The target was a DUF6894 domain-containing protein from Sphingomonadaceae. Its binding site spanned a helix, neighbouring strands and connecting loops, with hydrophobic side chains lying among charged ones. The binder was a nanobody, numbered sequentially here.

Target sequence: MDFFCASGICSWRRRRRFGTPPEMARYYFHLHECGRIIHDDEGSELPTLDAARDRAVREARAIMSAEVAQGRLCLGCNIEVLDVRGRLAANIPFKEALALSGI

Starting nanobody: QVQLQESGGGLVQPGGSLRLSCAASGDISSFSSMGWYRQAPGHQRELVAVKRYSGSTYYTESVKGRFTISRDNARKMVYLQMNSLKPEDTAVYYCNARIIRRVGGPLEFYDYWGQGTQVTVSS

Structure prediction before any mutation:
């Protein structure tokens, strides 16, 4: 997988390899928040599970950053990352997306 | 879009009580929390109380035991009951609502604010 930018558009592209084509997979990012689930019905194509975990961590941190800006923080949420068959591929608890100290 | 309208502010003597109301309009099904902030002249806006979708609540230390946040989901209302009021509670009080939702993939976060209602506690 190589990252390409052209005409202001950036994307990952599969690199052709001898005998083993690169693969994209679709992942779904469901936010478990305050006793409810905010579903990701569309999903996103990503080159690896590590990329999906990284996106889930970034989403968790973005939510927490916006809460901290308003003087609050709830650590009891998580993001479940599912594959196209509905199987759990990763789980990112919000408190595991941070390095906490001074508590 | 969500609109918030506060009411119930006014002038009260120390030791008195007020109940603030916040009416929400629009789609509230996405609310992750609703709450109250206050701002005194020359100070930053500070969090007073928040009630999350789960029902859990938070109060800033200076109001614990005196203020109670409550929510009426059927009427789309949030309340702040303020008892044992002190001059230091004097401020403009703002209703806040936070929405988290997913539209076409990315998460979106919004905070909505009312226009404020003045609470004055004078000796």
């Amino acid at each position: 997988m190589d990252f390409f930018c052209a005409s202001g558009i950036c994307s990952w592209r599969r690199r052709r390899r001898f005998g083993t084509p690169p693969e994209m997979a679709r992942y779904y990012f469901h936010l478990h928040e305050c006793g409810r689930i905010i579903h990701d019905d569309e999903g996103s194509e990503l080159p690896t599970l590590d990329a999906a975990r990284d996106r889930a961590v970034r989403e968790a941190r973005a939510i927490m950053s916006a809460e901290v800006a308003q003087g609050r923080l709830c650590l009891g949420c998580n993001i479940e990352v599912l594959d196209v068959r509905g199987r759990l591929a990763a789980n990112i608890p919000f408190k595991e997306a941070l390095a906490l100290s001074g508590i | 879009q969500v609109q918030l309208q506060e009411s119930g502010g006014g002038l009260v003597q120390p030791g008195g009580s007020l109940r603030l109301s916040c009416a929400a309009s629009g789609d509230i099904s996405s609310f992750s929390s609703m709450g109250w902030y206050r701002q005194a002249p020359g100070h930053q806006r500070e969090l007073v109380a928040v009630k999350r979708y789960s029902g859990s609540t938070y109060y800033t230390e200076s109001v614990k035991g005196r203020f109670t946040i409550s929510r009426d989901n059927a009427r789309k209302m949030v309340y702040l009951q303020m008892n044992s009021l002190k001059p230091e509670d004097t401020a403009v009080y703002y209703c806040n609502a936070r929405i988290i939702r997913r539209v076409g993939g990315p998460l979106e976060f919004y905070d909505y604010w009312g226009q404020g209602t003045q609470v004055t506690v004078s000796s």

All structures and binding effects were computed, not measured, and may be mistaken.

The first variant, p.Gly104Asn/p.Leu107Phe, changed the binder's CDR3, where Gly104 grazed target Glu42 and Leu107 packed against Glu59 and Ile63. The predicted binding call was a gain, and this became the current lead. Asn104 remained peripheral. Phe107 kept the leucine's contacts, added target Phe29, His30, Leu31, Ile38 and Ile79, and hydrogen-bonded to Glu59 through its backbone. Binder Arg102 also gained a salt bridge to target Asp40. The ring plausibly filled a hydrophobic pocket between helix and strands, although this variant could not separate the two replacements.

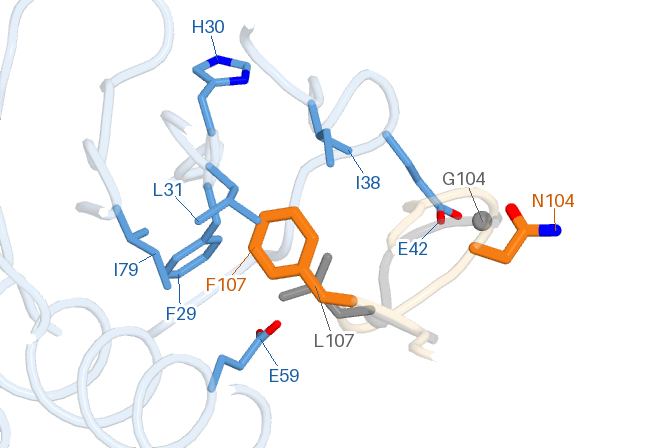
The p.Gly104Asn/p.Leu107Phe replacements near target Phe29, Leu31, Glu42 and Glu59, with old side chains gray, new ones orange and target residues blue. Dashes in these pictures mark polar contacts in a single prediction; the text follows the consensus of the predictions, so the two can differ.

In CDR1, p.Ser32Asn replaced a serine that hydrogen-bonded to target Glu33 and Arg36. Due to this replacement, the modelled interaction was undermined. Asn32 held Glu33 but lost Arg36, suggesting that the short hydroxyl was better placed to bridge them.

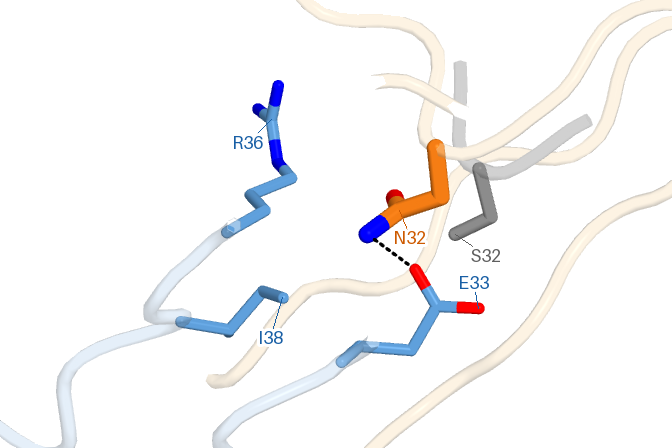
The p.Ser32Asn replacement beside target Glu33, Arg36 and Ile38.

Next door, p.Ser33Lys lengthened a residue that only brushed target Arg72. Predicted affinity fell sharply, and no reliable complex emerged. A long cation beside the arginine may have caused crowding or repulsion.

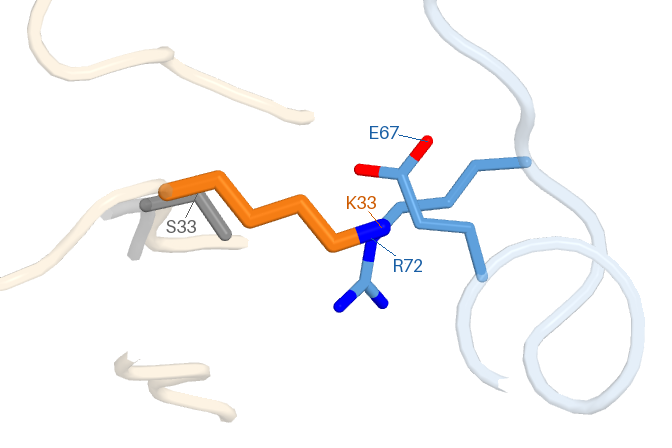
The p.Ser33Lys variant laid onto the earlier pose, with target Glu67 and Arg72.

The p.Phe107Val variant exchanged the ring in the target's Phe29/Leu31/Ile38 pocket for a small branched side chain. It showed a large computed loss relative to the current lead. Val107 reached only Glu59 and Ile63 on the target helix, apparently too short to engage the strands.

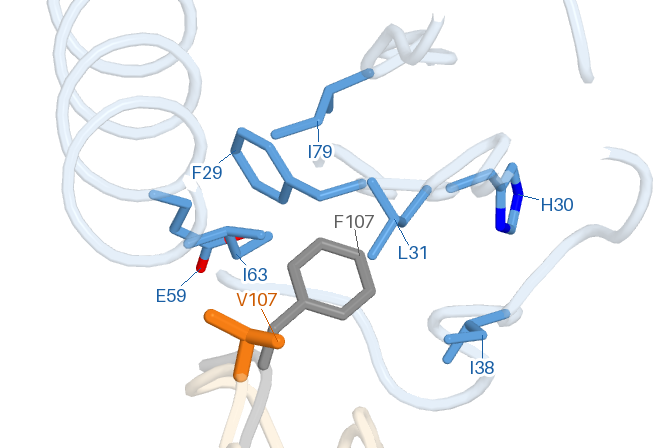
The p.Phe107Val replacement among target Phe29, Leu31, Ile38, Glu59 and Ile63.

With p.Ser32Tyr, an aromatic replaced the hydroxyl bridging target Glu33 and Arg36. The predicted verdict was severe impairment. Tyr32 packed against Glu33 and Glu67 but made neither original hydrogen bond, and framework Tyr37 lost its bond to target Arg72. Bulk here seemed to disturb the surrounding polar network.

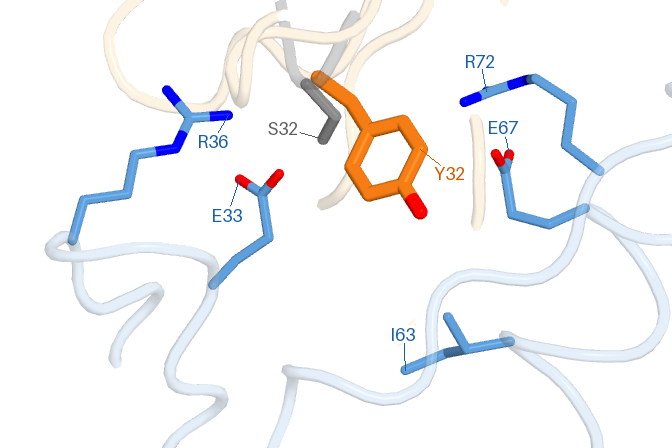
The p.Ser32Tyr replacement near target Glu33, Arg36 and Glu67.

In p.Phe107Met, a flexible chain replaced the ring spanning the target's strands and helix. The model expected binding to fall steeply. Met107 packed only against target Leu31 and Ile63, so hydrophobicity and length appeared insufficient without a broad, rigid face.

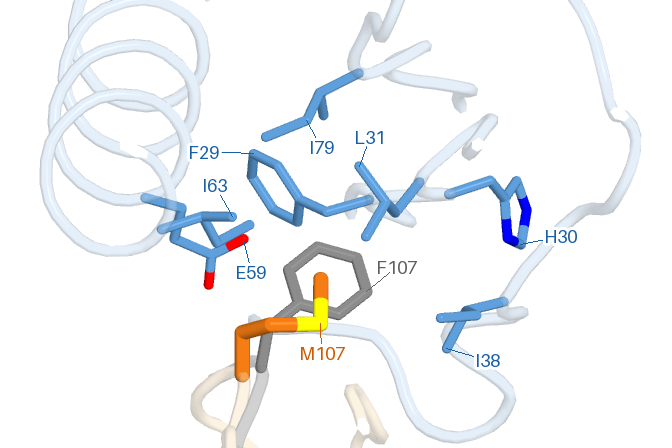
The p.Phe107Met replacement among target Phe29, Leu31, Ile38 and Ile63.

The p.Arg102Met variant neutralised a CDR3 residue that packed on target Phe29 and formed salt bridges with Asp40 and Glu59, near the like-charged Arg55. The predicted call was a large loss, with no dependable pose. The salt bridges probably outweighed any repulsion from Arg55.

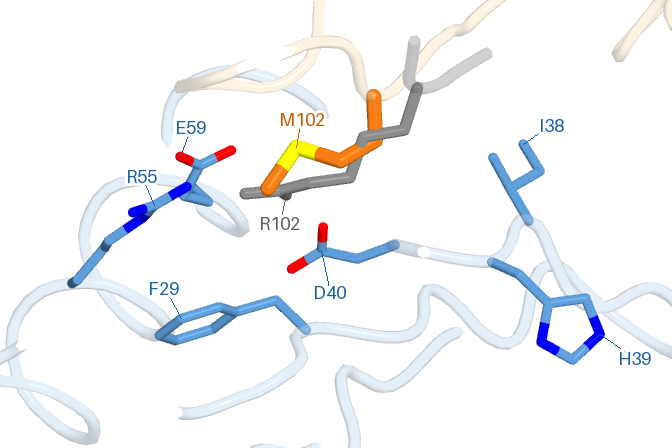
The p.Arg102Met replacement near target Phe29, Asp40, Arg55 and Glu59.

The p.Ser32Asn/p.Phe109Leu variant altered both the serine bonded to target Glu33 and Arg36 and a CDR3 ring lying on Ala62, Ile63 and Ala66. The modelled interaction was essentially undisturbed, and the current lead was kept. Asn32 again bonded only to Glu33, while Leu109 packed only on Ala66. Since the asparagine alone had been unfavourable, the leucine may have offset it.

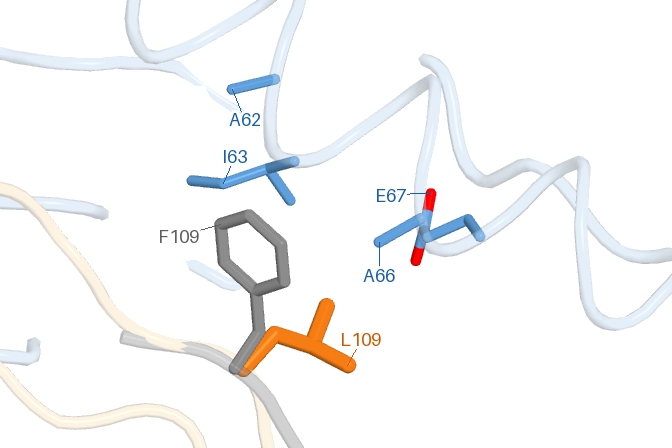
The p.Phe109Leu replacement beside target Ala62, Ile63, Ala66 and Glu67.

In CDR3, p.Arg98Val shortened an arginine that hydrogen-bonded to the backbone of target Ile63 and packed against Ala66, Glu67 and the like-charged Arg72. Predicted affinity rose, making this the current lead. Val98 scarcely reached Arg72, but binder Asn96 gained a hydrogen bond to it. Relief of charge repulsion was a likely benefit, despite the lost contacts.

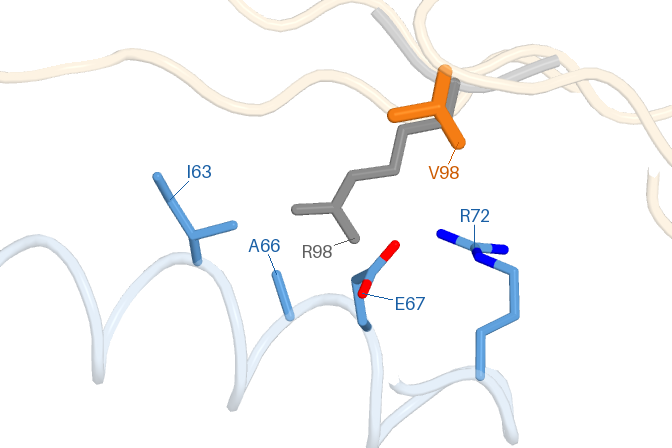
The p.Arg98Val replacement near target Ile63, Ala66, Glu67 and Arg72.

In CDR2, p.Tyr53Phe removed the hydroxyl from a ring resting on target Arg36. The binder showed predicted parity with the current lead, which was retained. Phe53 made the same contact, suggesting that the hydroxyl contributed little.

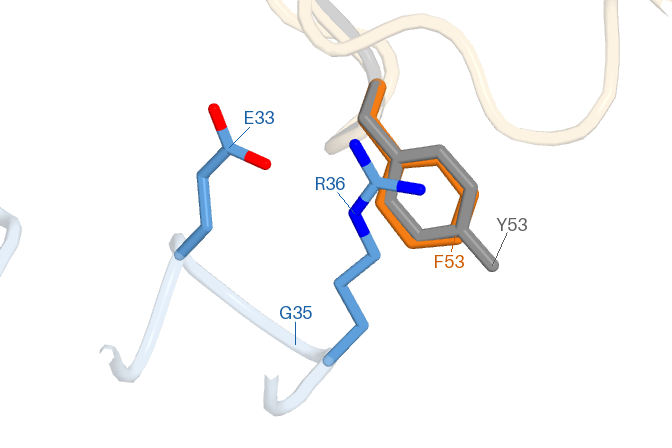
The p.Tyr53Phe replacement beside target Glu33, Gly35 and Arg36.

The p.Ser54Val/p.Phe107Leu variant changed a CDR2 serine at the edge of target Cys34 and returned the pocket ring to its starting leucine. The computed verdict was severe impairment, and the binder could not be placed reliably. Losing the ring fitted the earlier results at position 107, but the valine's share was unresolved.

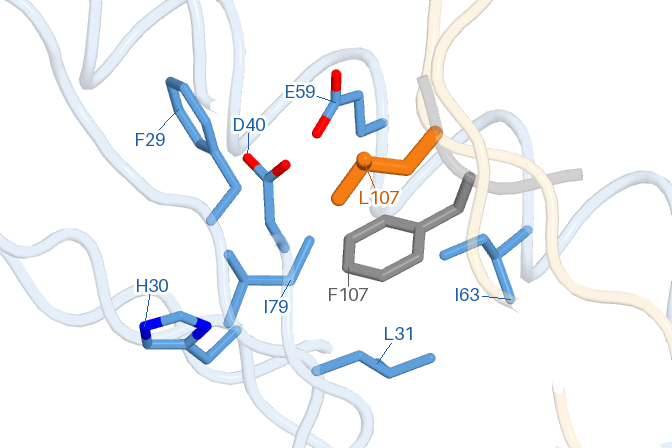
The p.Phe107Leu replacement among target Phe29, Leu31, Glu59 and Ile63.

Late in CDR3, p.Asp111Tyr replaced a salt-bridge partner of target Arg72. The model expected binding to fall markedly. Tyr111 hydrogen-bonded to the backbone of target Ala66 and packed on Gln70, while framework Trp113 lost Gln70 and Tyr37 lost its bond to Arg72. The new contacts seemed a poor exchange for charge pairing.

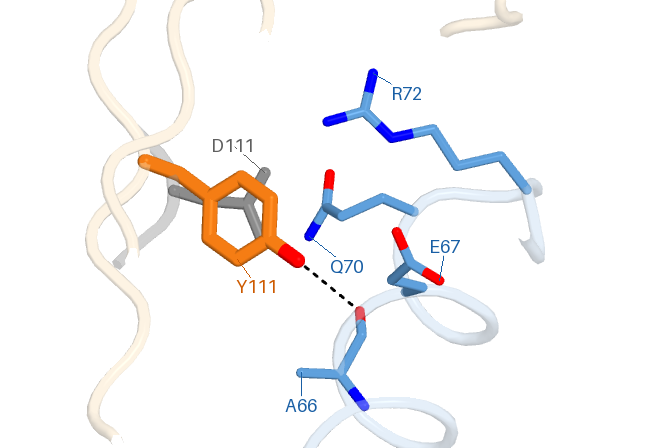
The p.Asp111Tyr replacement near target Ala66, Gln70 and Arg72.

Next, p.Phe109Leu was introduced alone, replacing a ring that now lay on target Ile63, Ala66 and Glu67. The predicted call was a gain, and the variant became the current lead. Leu109 packed only on Ala66, and binder Asn96 lost its bond to target Arg72. The contacts did not explain the gain, though a smaller side chain may have sat more easily against the helix.

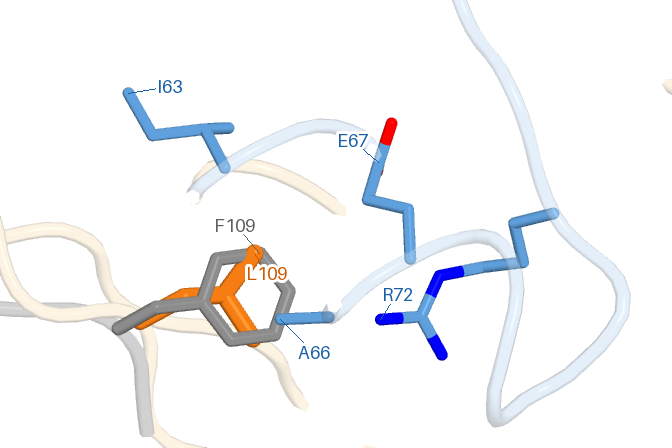
The p.Phe109Leu replacement beside target Ile63, Ala66, Glu67 and Arg72.

The p.Phe107Thr variant put a small polar residue in place of the ring contacting target Phe29, Leu31, Ile38 and their neighbours. The modelled interaction was badly undermined, leaving no credible pose. Threonine presumably lacked both the size and the nonpolar surface this pocket favoured.

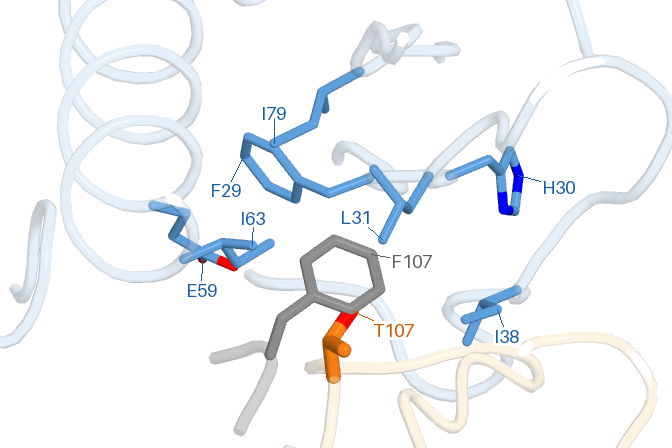
The p.Phe107Thr variant laid onto the earlier pose, with target Phe29, Leu31, Ile38 and Ile63.

With p.Ser33Glu, an acid replaced the CDR1 serine that skimmed target Arg72. Predicted affinity fell sharply. Glu33 of the binder did form a salt bridge with Arg72, but binder Val50 lost its packing there and Tyr37 lost packing on target Gln70. As lysine had also fared badly, limited room seemed a better explanation than charge.

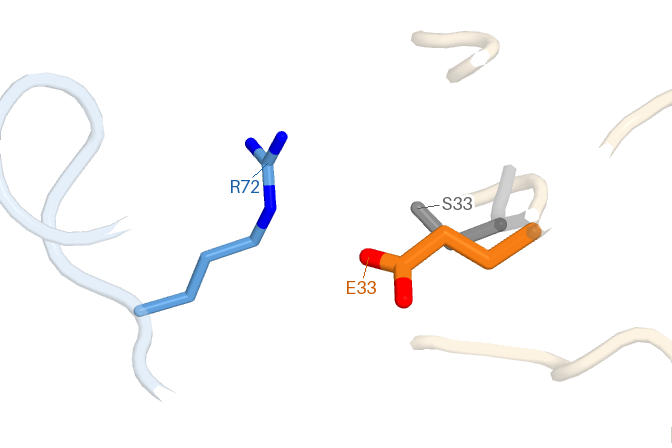
The p.Ser33Glu replacement beside target Arg72.

In CDR1, p.Ser30Thr added a methyl to a residue whose backbone hydrogen-bonded to target Arg36. The binder showed computed parity with the current lead, which stayed in place. Thr30 kept the bond, as expected for a contact made through the main chain.

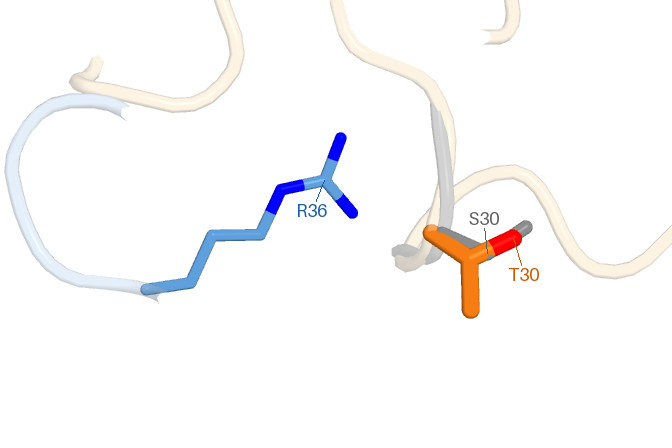
The p.Ser30Thr replacement beside target Arg36.

In CDR2, p.Arg52Met neutralised an arginine that paired with target Glu67 and packed on Cys74, close to Arg72. The predicted verdict was impairment. Met52 only grazed Cys74, and binder Val50 lost contact with target Arg72. Unlike Arg98, this arginine had held a salt bridge, which probably repaid the repulsion.

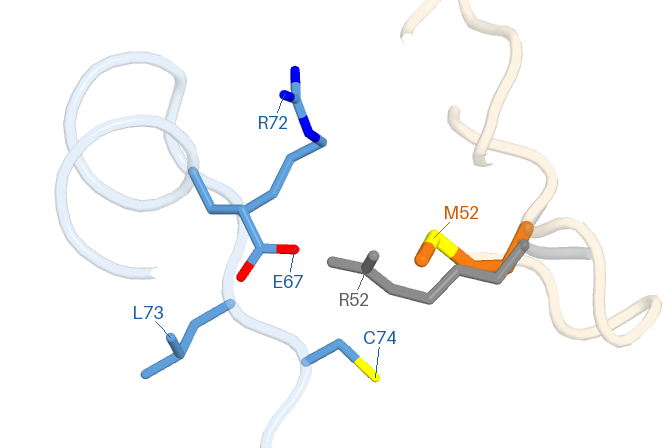
The p.Arg52Met replacement near target Glu67, Arg72 and Cys74.

The best design was therefore p.Arg98Val/p.Gly104Asn/p.Leu107Phe/p.Phe109Leu. It had a confidently modelled interface and was predicted to bind far better than the starting nanobody.

Final sequence: QVQLQESGGGLVQPGGSLRLSCAASGDISSFSSMGWYRQAPGHQRELVAVKRYSGSTYYTESVKGRFTISRDNARKMVYLQMNSLKPEDTAVYYCNAVIIRRVNGPFELYDYWGQGTQVTVSS

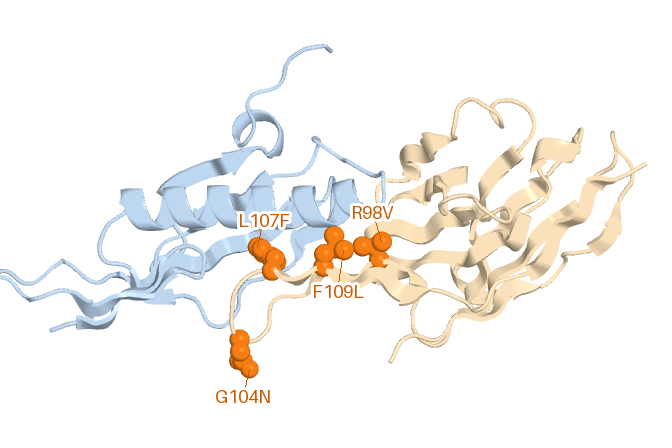
The final complex, with the target pale blue, the binder pale orange and side chains differing from the start as orange spheres.

Overall, the predictions favoured phenylalanine at binder position 107, filling the target pocket around Phe29, Leu31, Ile38, Ile63 and Ile79; the nonaromatic alternatives all fared poorly. Around it, they favoured complementary charges: binder Arg102 against target Asp40 and Glu59, binder Arg52 against Glu67, and binder Asp111 against Arg72. Along the target helix, moderate aliphatic residues suited binder positions 98 and 109. Serine was preferred at binder position 32, bridging target Glu33 and Arg36, and at position 33, while positions 30 and 53 tolerated conservative replacements. The features to avoid were bulk at 32 or 33, loss of the established salt bridges, and an unpaired positive charge beside target Arg72.